User: The target is the DUF1700 domain-containing protein from Streptococcus equi.

Target sequence: MTKQDFLDKLKQQINHLPQKDYQEIIDHFTEYFDEAGPDHEQAILKELGNPEDIAKELLKALDLPEKNRRR

Starting nanobody, numbered sequentially: QVQLVESGGGLVQAGGSLRLACIASGRTSSILIMAWFRQAPGKEREFVAAIFWSTGSAYYGESVKGRFTISRDNAKNTVYLQMNRLKPEDTAVYFCAALVPSGGGGGYAGWYTFWGQGTQVTVSS

Folding the sequences together gives this model.
């Protein structure tokens, strides 16, 4: 998994949010990767884990449903 | 680390209003979302409201929508909860929370939330 793969998957899970909140979340994680630099990309991806799970927890923190119903 | 301290709780009559405050200190520049939760005795913790720290976009639980307003003052590192038309069912301990998604070494980035000690709100009928 790459930084771009992570961000693309995260975007897919949260693109139903208002544009400014969507962009703030994406910018937050993008800055997190950029501050650490490419040498630390794999360590950060391992720490963050699955982008779908991150999206689930962000939506839960806002009391919002997941984009696709779980079943 | 982020530390959160709530204030403004108390006893109020039904139909009344209260304003809670939560002051954040420590590494507050990394906060993405500030939120209020509440817990009544014997019940699970319930989401009340959340606000994006930088954009000010606000989100509300259904039971408080239209009655409560979350706001923030970034210069004071403070989030507020204005509670209007209070009902006895609003009685709970109210907790401030900060969501700080970070890769801080535990395999739980994005889960990492700091909590305050809570402030009691009691609404009498």

All structures and binding effects here are computed predictions, not measurements.

The first step is S57Y. In the binder's CDR2, Ser57 hydrogen-bonds to the target's Lys20 and Asp21. Is the variant predicted to be an improvement or a regression over the starting parent?

Model: A large predicted regression. No reliable pose emerges, so the parent stays. Tyrosine probably cannot fit where serine's short hydroxyl reaches the target.

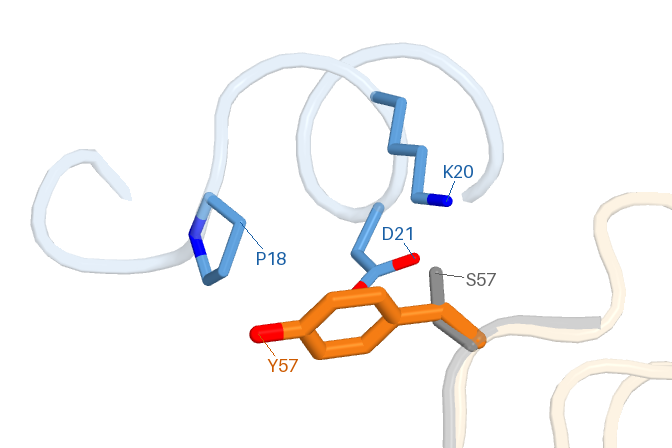
S57Y overlaid on the parent's pose near Pro18, Lys20 and Asp21, with the old side chain gray, the new one orange and target residues blue. Dashes in these pictures mark polar contacts in a single prediction; a bond that most other predictions lack is treated as absent in the text.

User: Next come Y59F and G103Y. Tyr59 in CDR2 hydrogen-bonds to target Asp21 and rests against it, Leu62 and Leu64, while the backbone of Gly103 in CDR3 bonds to target Tyr32. Is the variant likely to gain or lose affinity?

Model: It is likely to lose affinity, and both mutations are dropped. The pose is uncertain. Phenylalanine lacks the hydroxyl that bonds to Asp21, and tyrosine could crowd the loop at 103, but either might be responsible.

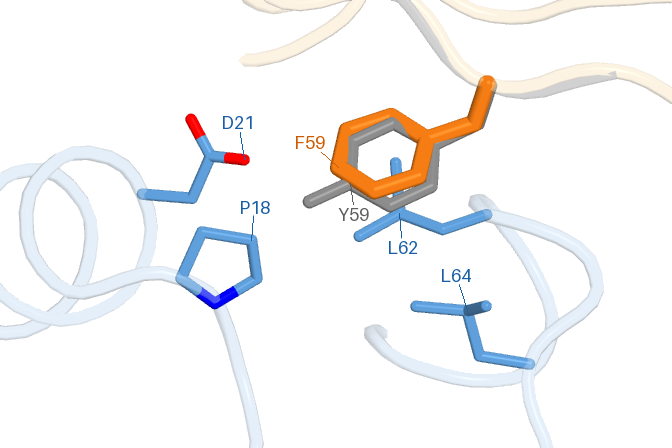
Y59F overlaid on the parent's pose, with target Pro18, Asp21, Leu62 and Leu64.

User: Gly105 in CDR3 has no lasting contact with the target. Does G105K gain or lose predicted affinity?

Model: Neither; computed affinity is about unchanged, and the parent stays. Lys105 finds no steady partner either, so its charge probably remains in solvent.

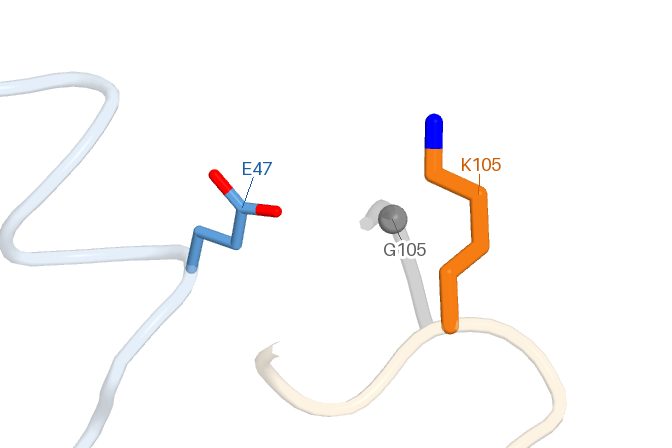
G105K with target Glu47.

User: S57L replaces the serine that bonds to target Lys20 and Asp21. If built, would it beat the parent at binding?

Model: Probably not; it is predicted to fall far short and is discarded. No trustworthy pose is found. Leucine cannot make those hydrogen bonds and, like tyrosine, is larger, suggesting that this spot needs a small polar residue.

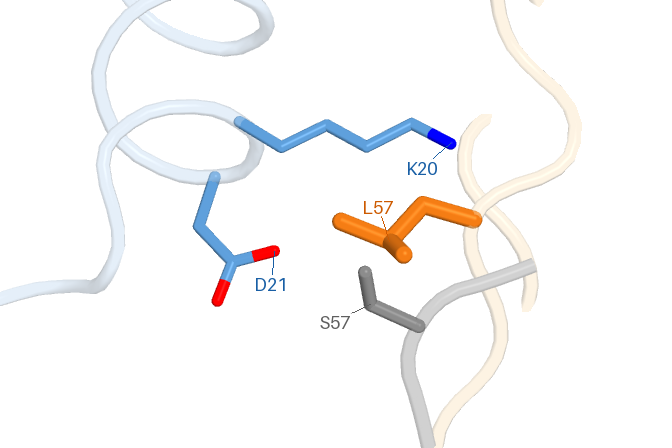
S57L with target Lys20 and Asp21.

User: Thr55 in CDR2 lies against target Lys20 and Glu24 and hydrogen-bonds to Asp21. Could T55S weaken the interaction?

Model: Unlikely; it is predicted to strengthen it, and this becomes the parent. Ser55 keeps the Lys20 and Asp21 contacts and adds side-chain and backbone hydrogen bonds to Glu24. The binder's Ser54 now bonds to Glu24 through backbone instead of side chain. Shedding threonine's methyl group may let the loop settle closer to these acidic residues.

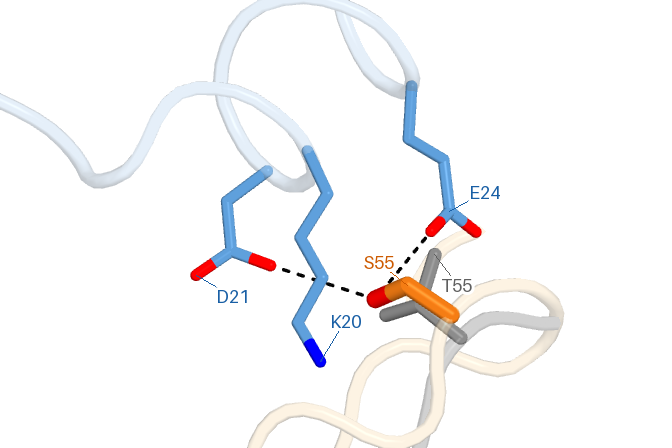
T55S with target Lys20, Asp21 and Glu24.

User: Now S55H with Y112L. Ser55 has the contacts just described, and Tyr112 in CDR3 leans on target Ala61 and hydrogen-bonds to its backbone. Is affinity expected to increase?

Model: No; a decrease is expected, so neither is kept. His55 still bonds to Asp21 but only presses against Glu24, and Leu112 loses hold of the target. The binder's Leu99 and Trp111 pick up contacts, apparently too little to offset the lost hydrogen bonds. The two mutations' shares cannot be separated.

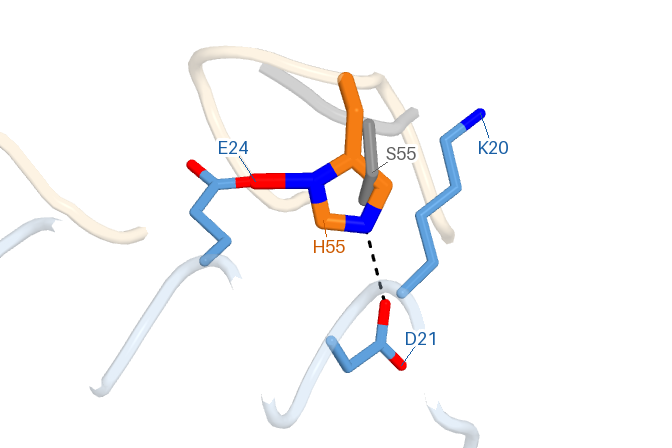
S55H with target Lys20, Asp21 and Glu24.

User: F52L and S54R are both in CDR2. Phe52 touches target Asp21, Glu24, Ile25 and Leu62, while Ser54 sits against Glu24 with a backbone hydrogen bond. Is the pair an improvement or a regression in predicted binding?

Model: A predicted improvement, and both carry forward. Leu52 touches only Asp21 and Glu24. Arg54 preserves the Glu24 contacts and adds a salt bridge to target Glu31. The binder's Trp53 gains a backbone bond to Glu24, Leu99 meets target Leu58, and Trp111 trades target Glu57 for Lys60. A long positive side chain plausibly suits this acidic helix, though neither mutation is tested alone.

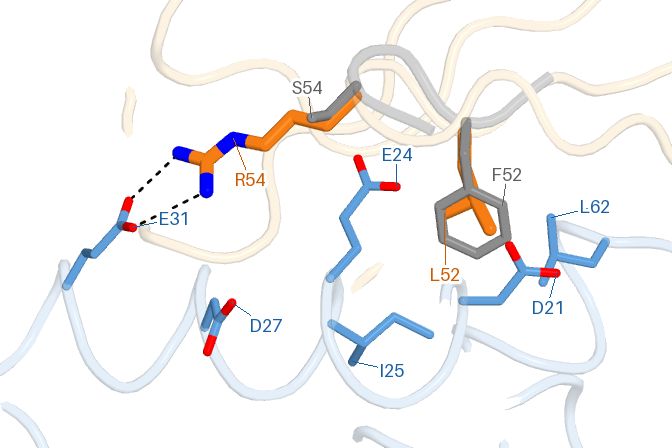
F52L and S54R with target Asp21, Glu24, Ile25, Asp27, Glu31 and Leu62.

User: Gly106 in CDR3 has no steady partner on the target. Is G106Y likely to gain or lose affinity?

Model: Likely neither; predicted affinity holds, and the parent stands. Tyr106 also stays clear of the target, so its ring presumably has nothing to bind.

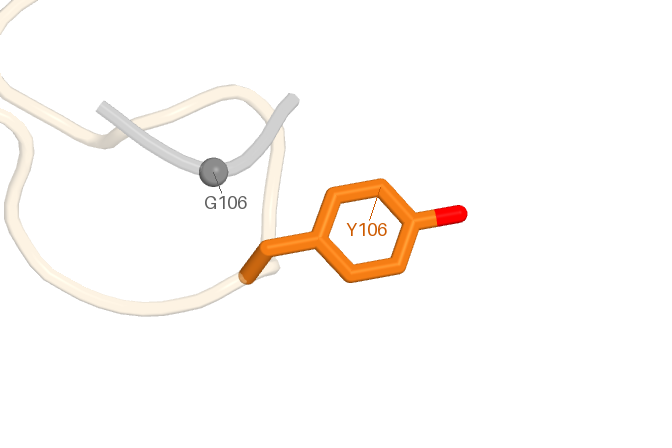
G106Y, with no target residue near enough to draw.

User: Take L52K with S102W. Leu52 contacts target Asp21 and Glu24. Ser102 in CDR3 hydrogen-bonds to target His28 and nestles against Tyr32, bonding to it through backbone. Does the variant gain or lose predicted affinity?

Model: It loses a great deal in the prediction and is set aside. With no dependable pose, the cause is a guess: tryptophan may be too bulky beside His28 and Tyr32, or lysine may be poorly accommodated at 52 despite the nearby acids.

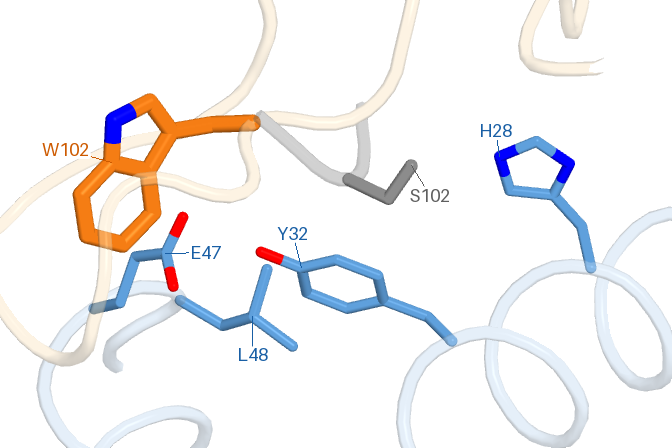
S102W overlaid on the parent's pose, with target His28, Tyr32, Glu47 and Leu48.

User: G104S and G106Y replace two CDR3 glycines, neither in regular contact with the target. Would this variant beat the parent at binding?

Model: Probably not; they are predicted to be even, so the parent stays. Ser104 only grazes target Tyr32, and Tyr106 again touches nothing consistently. This stretch seems peripheral to the interface.

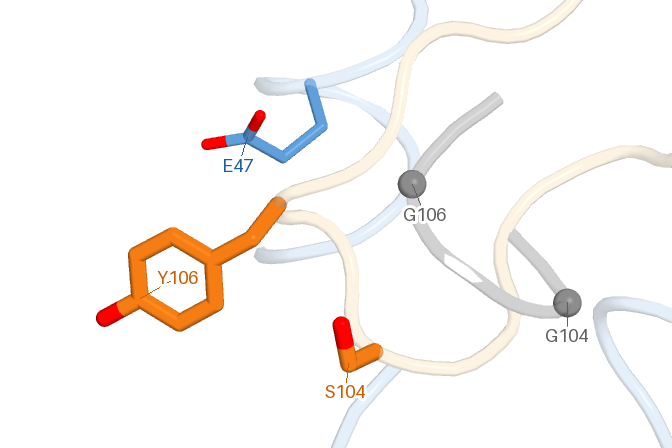
G104S and G106Y with target Glu47, the parent overlaid on the new pose.

User: Consider I33W with G110S. Ile33 in CDR1 rests on target Leu62, and Gly110 in CDR3 brushes target Glu57, Leu58 and Ala61. Could they weaken the interaction?

Model: Yes, they are predicted to weaken it greatly, and both are dropped. Trp33 spreads over Leu58, Ala61 and Leu62, but Ser110 has no stable contact. The binder's Leu32 and Leu99 leave target Glu24 and Leu58, respectively. Added bulk at either position may pry the surfaces apart.

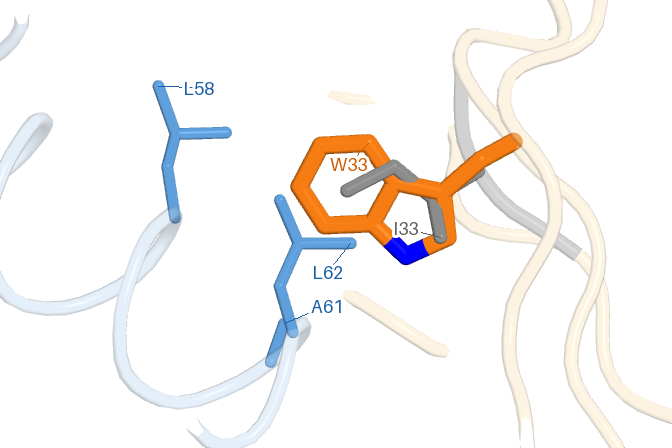
I33W with target Leu58, Ala61 and Leu62.

User: Now S57K with G110H. In this parent, Ser57 hydrogen-bonds to target Asp21, and Gly110 skims the helix around Leu58. Is higher affinity expected?

Model: No; a large decrease is expected, leaving the parent in place. Lys57 lies against Asp21 without a hydrogen bond or salt bridge, and His110 just reaches target Glu57. The binder's Leu32, Leu99 and Ser102 all lose packing. The result fits a need for serine at 57, though His110 may contribute.

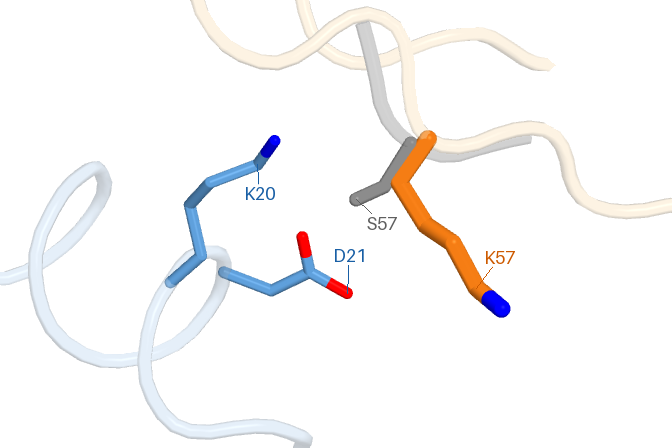
S57K with target Lys20 and Asp21.

User: What about L32F with Y108E? Leu32 in CDR1 touches target Glu24, Ile25 and His28, and Tyr108 in CDR3 lies on target Glu47. Is this a predicted improvement or regression?

Model: A large predicted regression, and neither carries forward. The pose shifts: Phe32 sits against target His28, Phe29 and Tyr32, while the binder's Leu52 leaves Asp21 and Glu24, and Trp53 loses its Glu24 bond. Glu108 has no steady contact. The larger ring may displace CDR2, or Glu47 may repel the new glutamate.

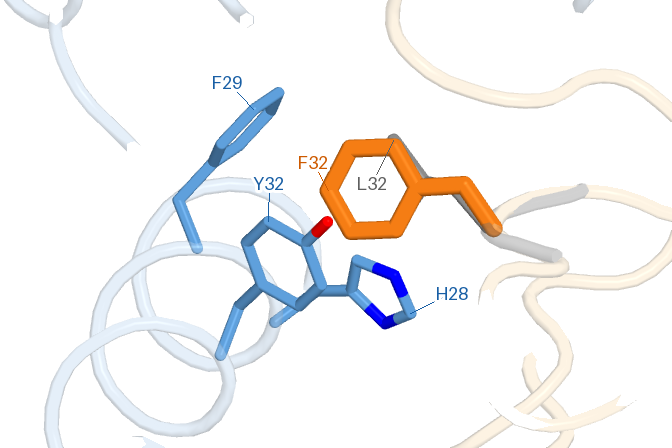
L32F with target His28, Phe29 and Tyr32, the parent overlaid on the new pose.

User: S102G removes the side chain from the serine that bonds to target His28 and Tyr32. Is it likely to gain or lose affinity?

Model: Likely neither; modelled affinity holds, and the parent is retained. Gly102 only brushes target Tyr32, Glu47 and Leu48. The binder's Trp111 moves from target Lys60 and Ala61 to Ile54 and Glu57. Serine's hydrogen bonds appear dispensable, or this rearrangement makes up for them.

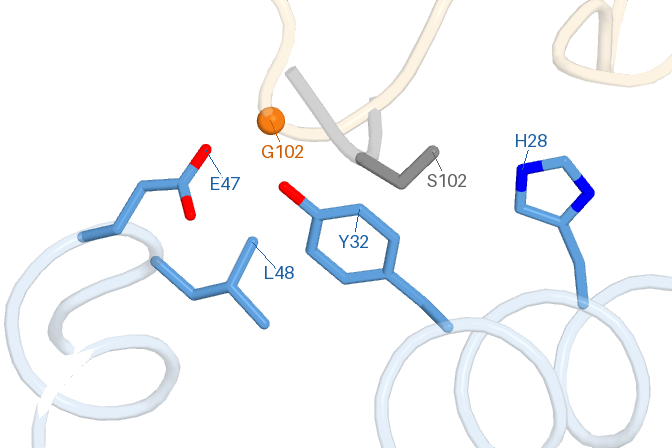
S102G with target His28, Tyr32, Glu47 and Leu48.

User: Next is I33L with G110K. Ile33 contacts target Leu62, and Gly110 lightly touches Glu57, Leu58 and Ala61. Does predicted affinity rise or fall?

Model: It falls sharply in the prediction, so both are discarded. Leu33 still meets Leu62, Lys110 merely grazes Glu57, and the binder's Leu32, Leu99 and Trp111 lose contacts. Every variant replacing Gly110 so far fares badly, suggesting little room for a side chain there, although each also carries another mutation.

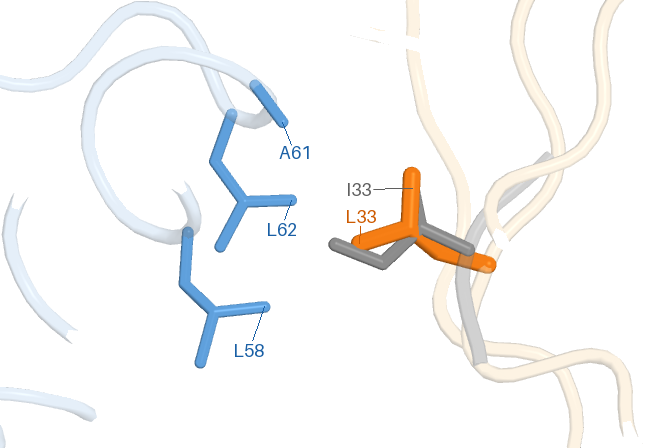
I33L with target Leu58, Ala61 and Leu62.

User: L52Y comes with Y112E. Leu52 sits against target Asp21 and Glu24, and Tyr112 covers target Ala61 and bonds to its backbone. Would this variant outdo the parent at binding?

Model: Probably not; it is predicted to fall well short and is not kept. No convincing pose forms. Glutamate cannot reproduce tyrosine's ring packing, and a hydroxyl-bearing ring might crowd position 52, but the cause is unresolved.

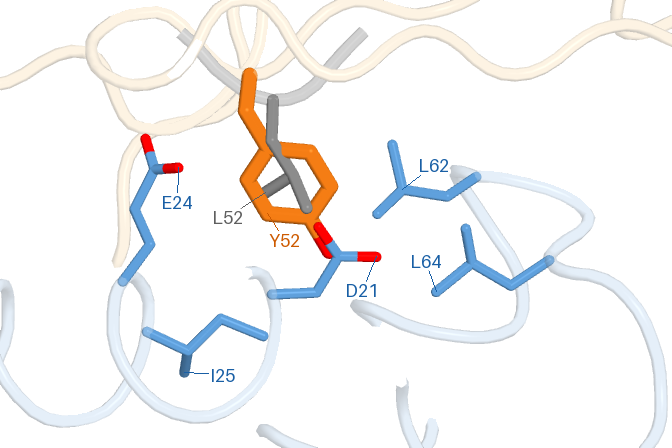
L52Y with target Asp21, Glu24, Ile25, Leu62 and Leu64.

User: P101V and T113N are both in CDR3. Pro101 rests on target His28 and Phe29, while Thr113 makes no lasting contact. Could the pair weaken the interaction?

Model: Unlikely; it is predicted to strengthen it, and both are kept. Val101 retains His28 and Phe29 and also reaches target Tyr32, while Asn113 remains uninvolved. The binder's Ser30 gains a backbone bond to His28, though Leu32 and Ser102 lose some packing. Branched, nonpolar valine may fit this aromatic patch better, but a contribution from Asn113 cannot be excluded.

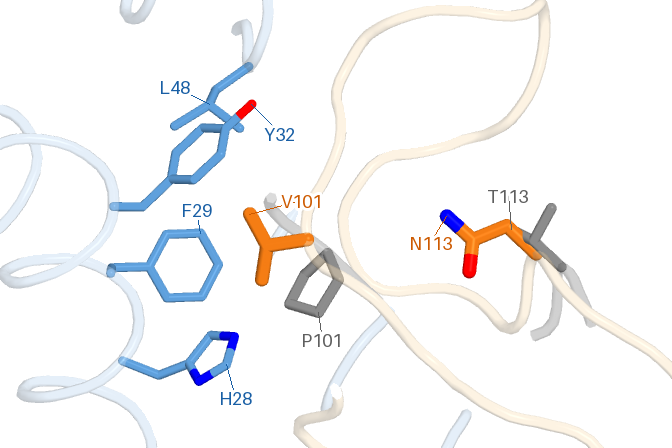
P101V and T113N with target His28, Phe29, Tyr32 and Leu48.

User: Which design is best overall?

Model: The one carrying F52L, S54R, T55S, P101V and T113N. It is predicted to bind far better than the start, with a confidently modelled interface.

Final sequence: QVQLVESGGGLVQAGGSLRLACIASGRTSSILIMAWFRQAPGKEREFVAAILWRSGSAYYGESVKGRFTISRDNAKNTVYLQMNRLKPEDTAVYFCAALVVSGGGGGYAGWYNFWGQGTQVTVSS

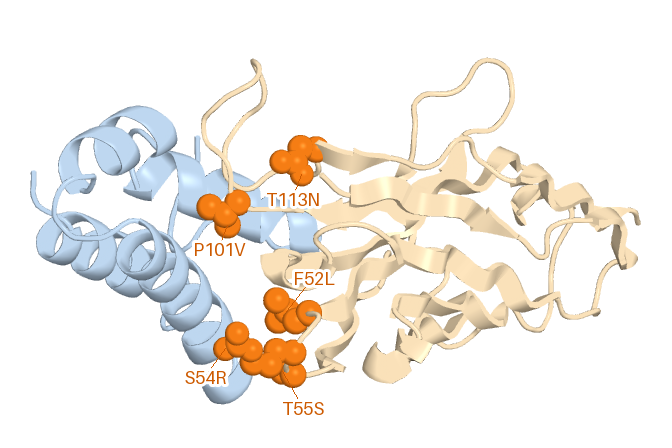
The final complex, target pale blue and binder pale orange, with side chains that differ from the start as orange spheres.

User: What does this target want from a binder?

Model: Against the target's Asp21 and Glu24, the predictions favor short hydrogen-bonding side chains in CDR2, namely Ser55 and Ser57, alongside Tyr59. They also favor Leu52 paired with Arg54, which reaches target Glu31.

The rest of the favored interface is largely nonpolar. The binder's Leu32 meets target Ile25 and His28, and Val101 meets His28, Phe29 and Tyr32. The binder's Ile33, Leu99, Trp111 and Tyr112 cover the target helix from Leu58 to Leu62, with Tyr112 also bonding to its backbone.

The clearest thing to avoid is a larger residue at binder position 57. On evidence from paired mutations only, the predictions also disfavor replacing Gly110 or Tyr112, adding bulk at 32, 33, 55, 102 or 103, and putting an acid at 108. The substitutions tried at 104 to 106 make little predicted difference.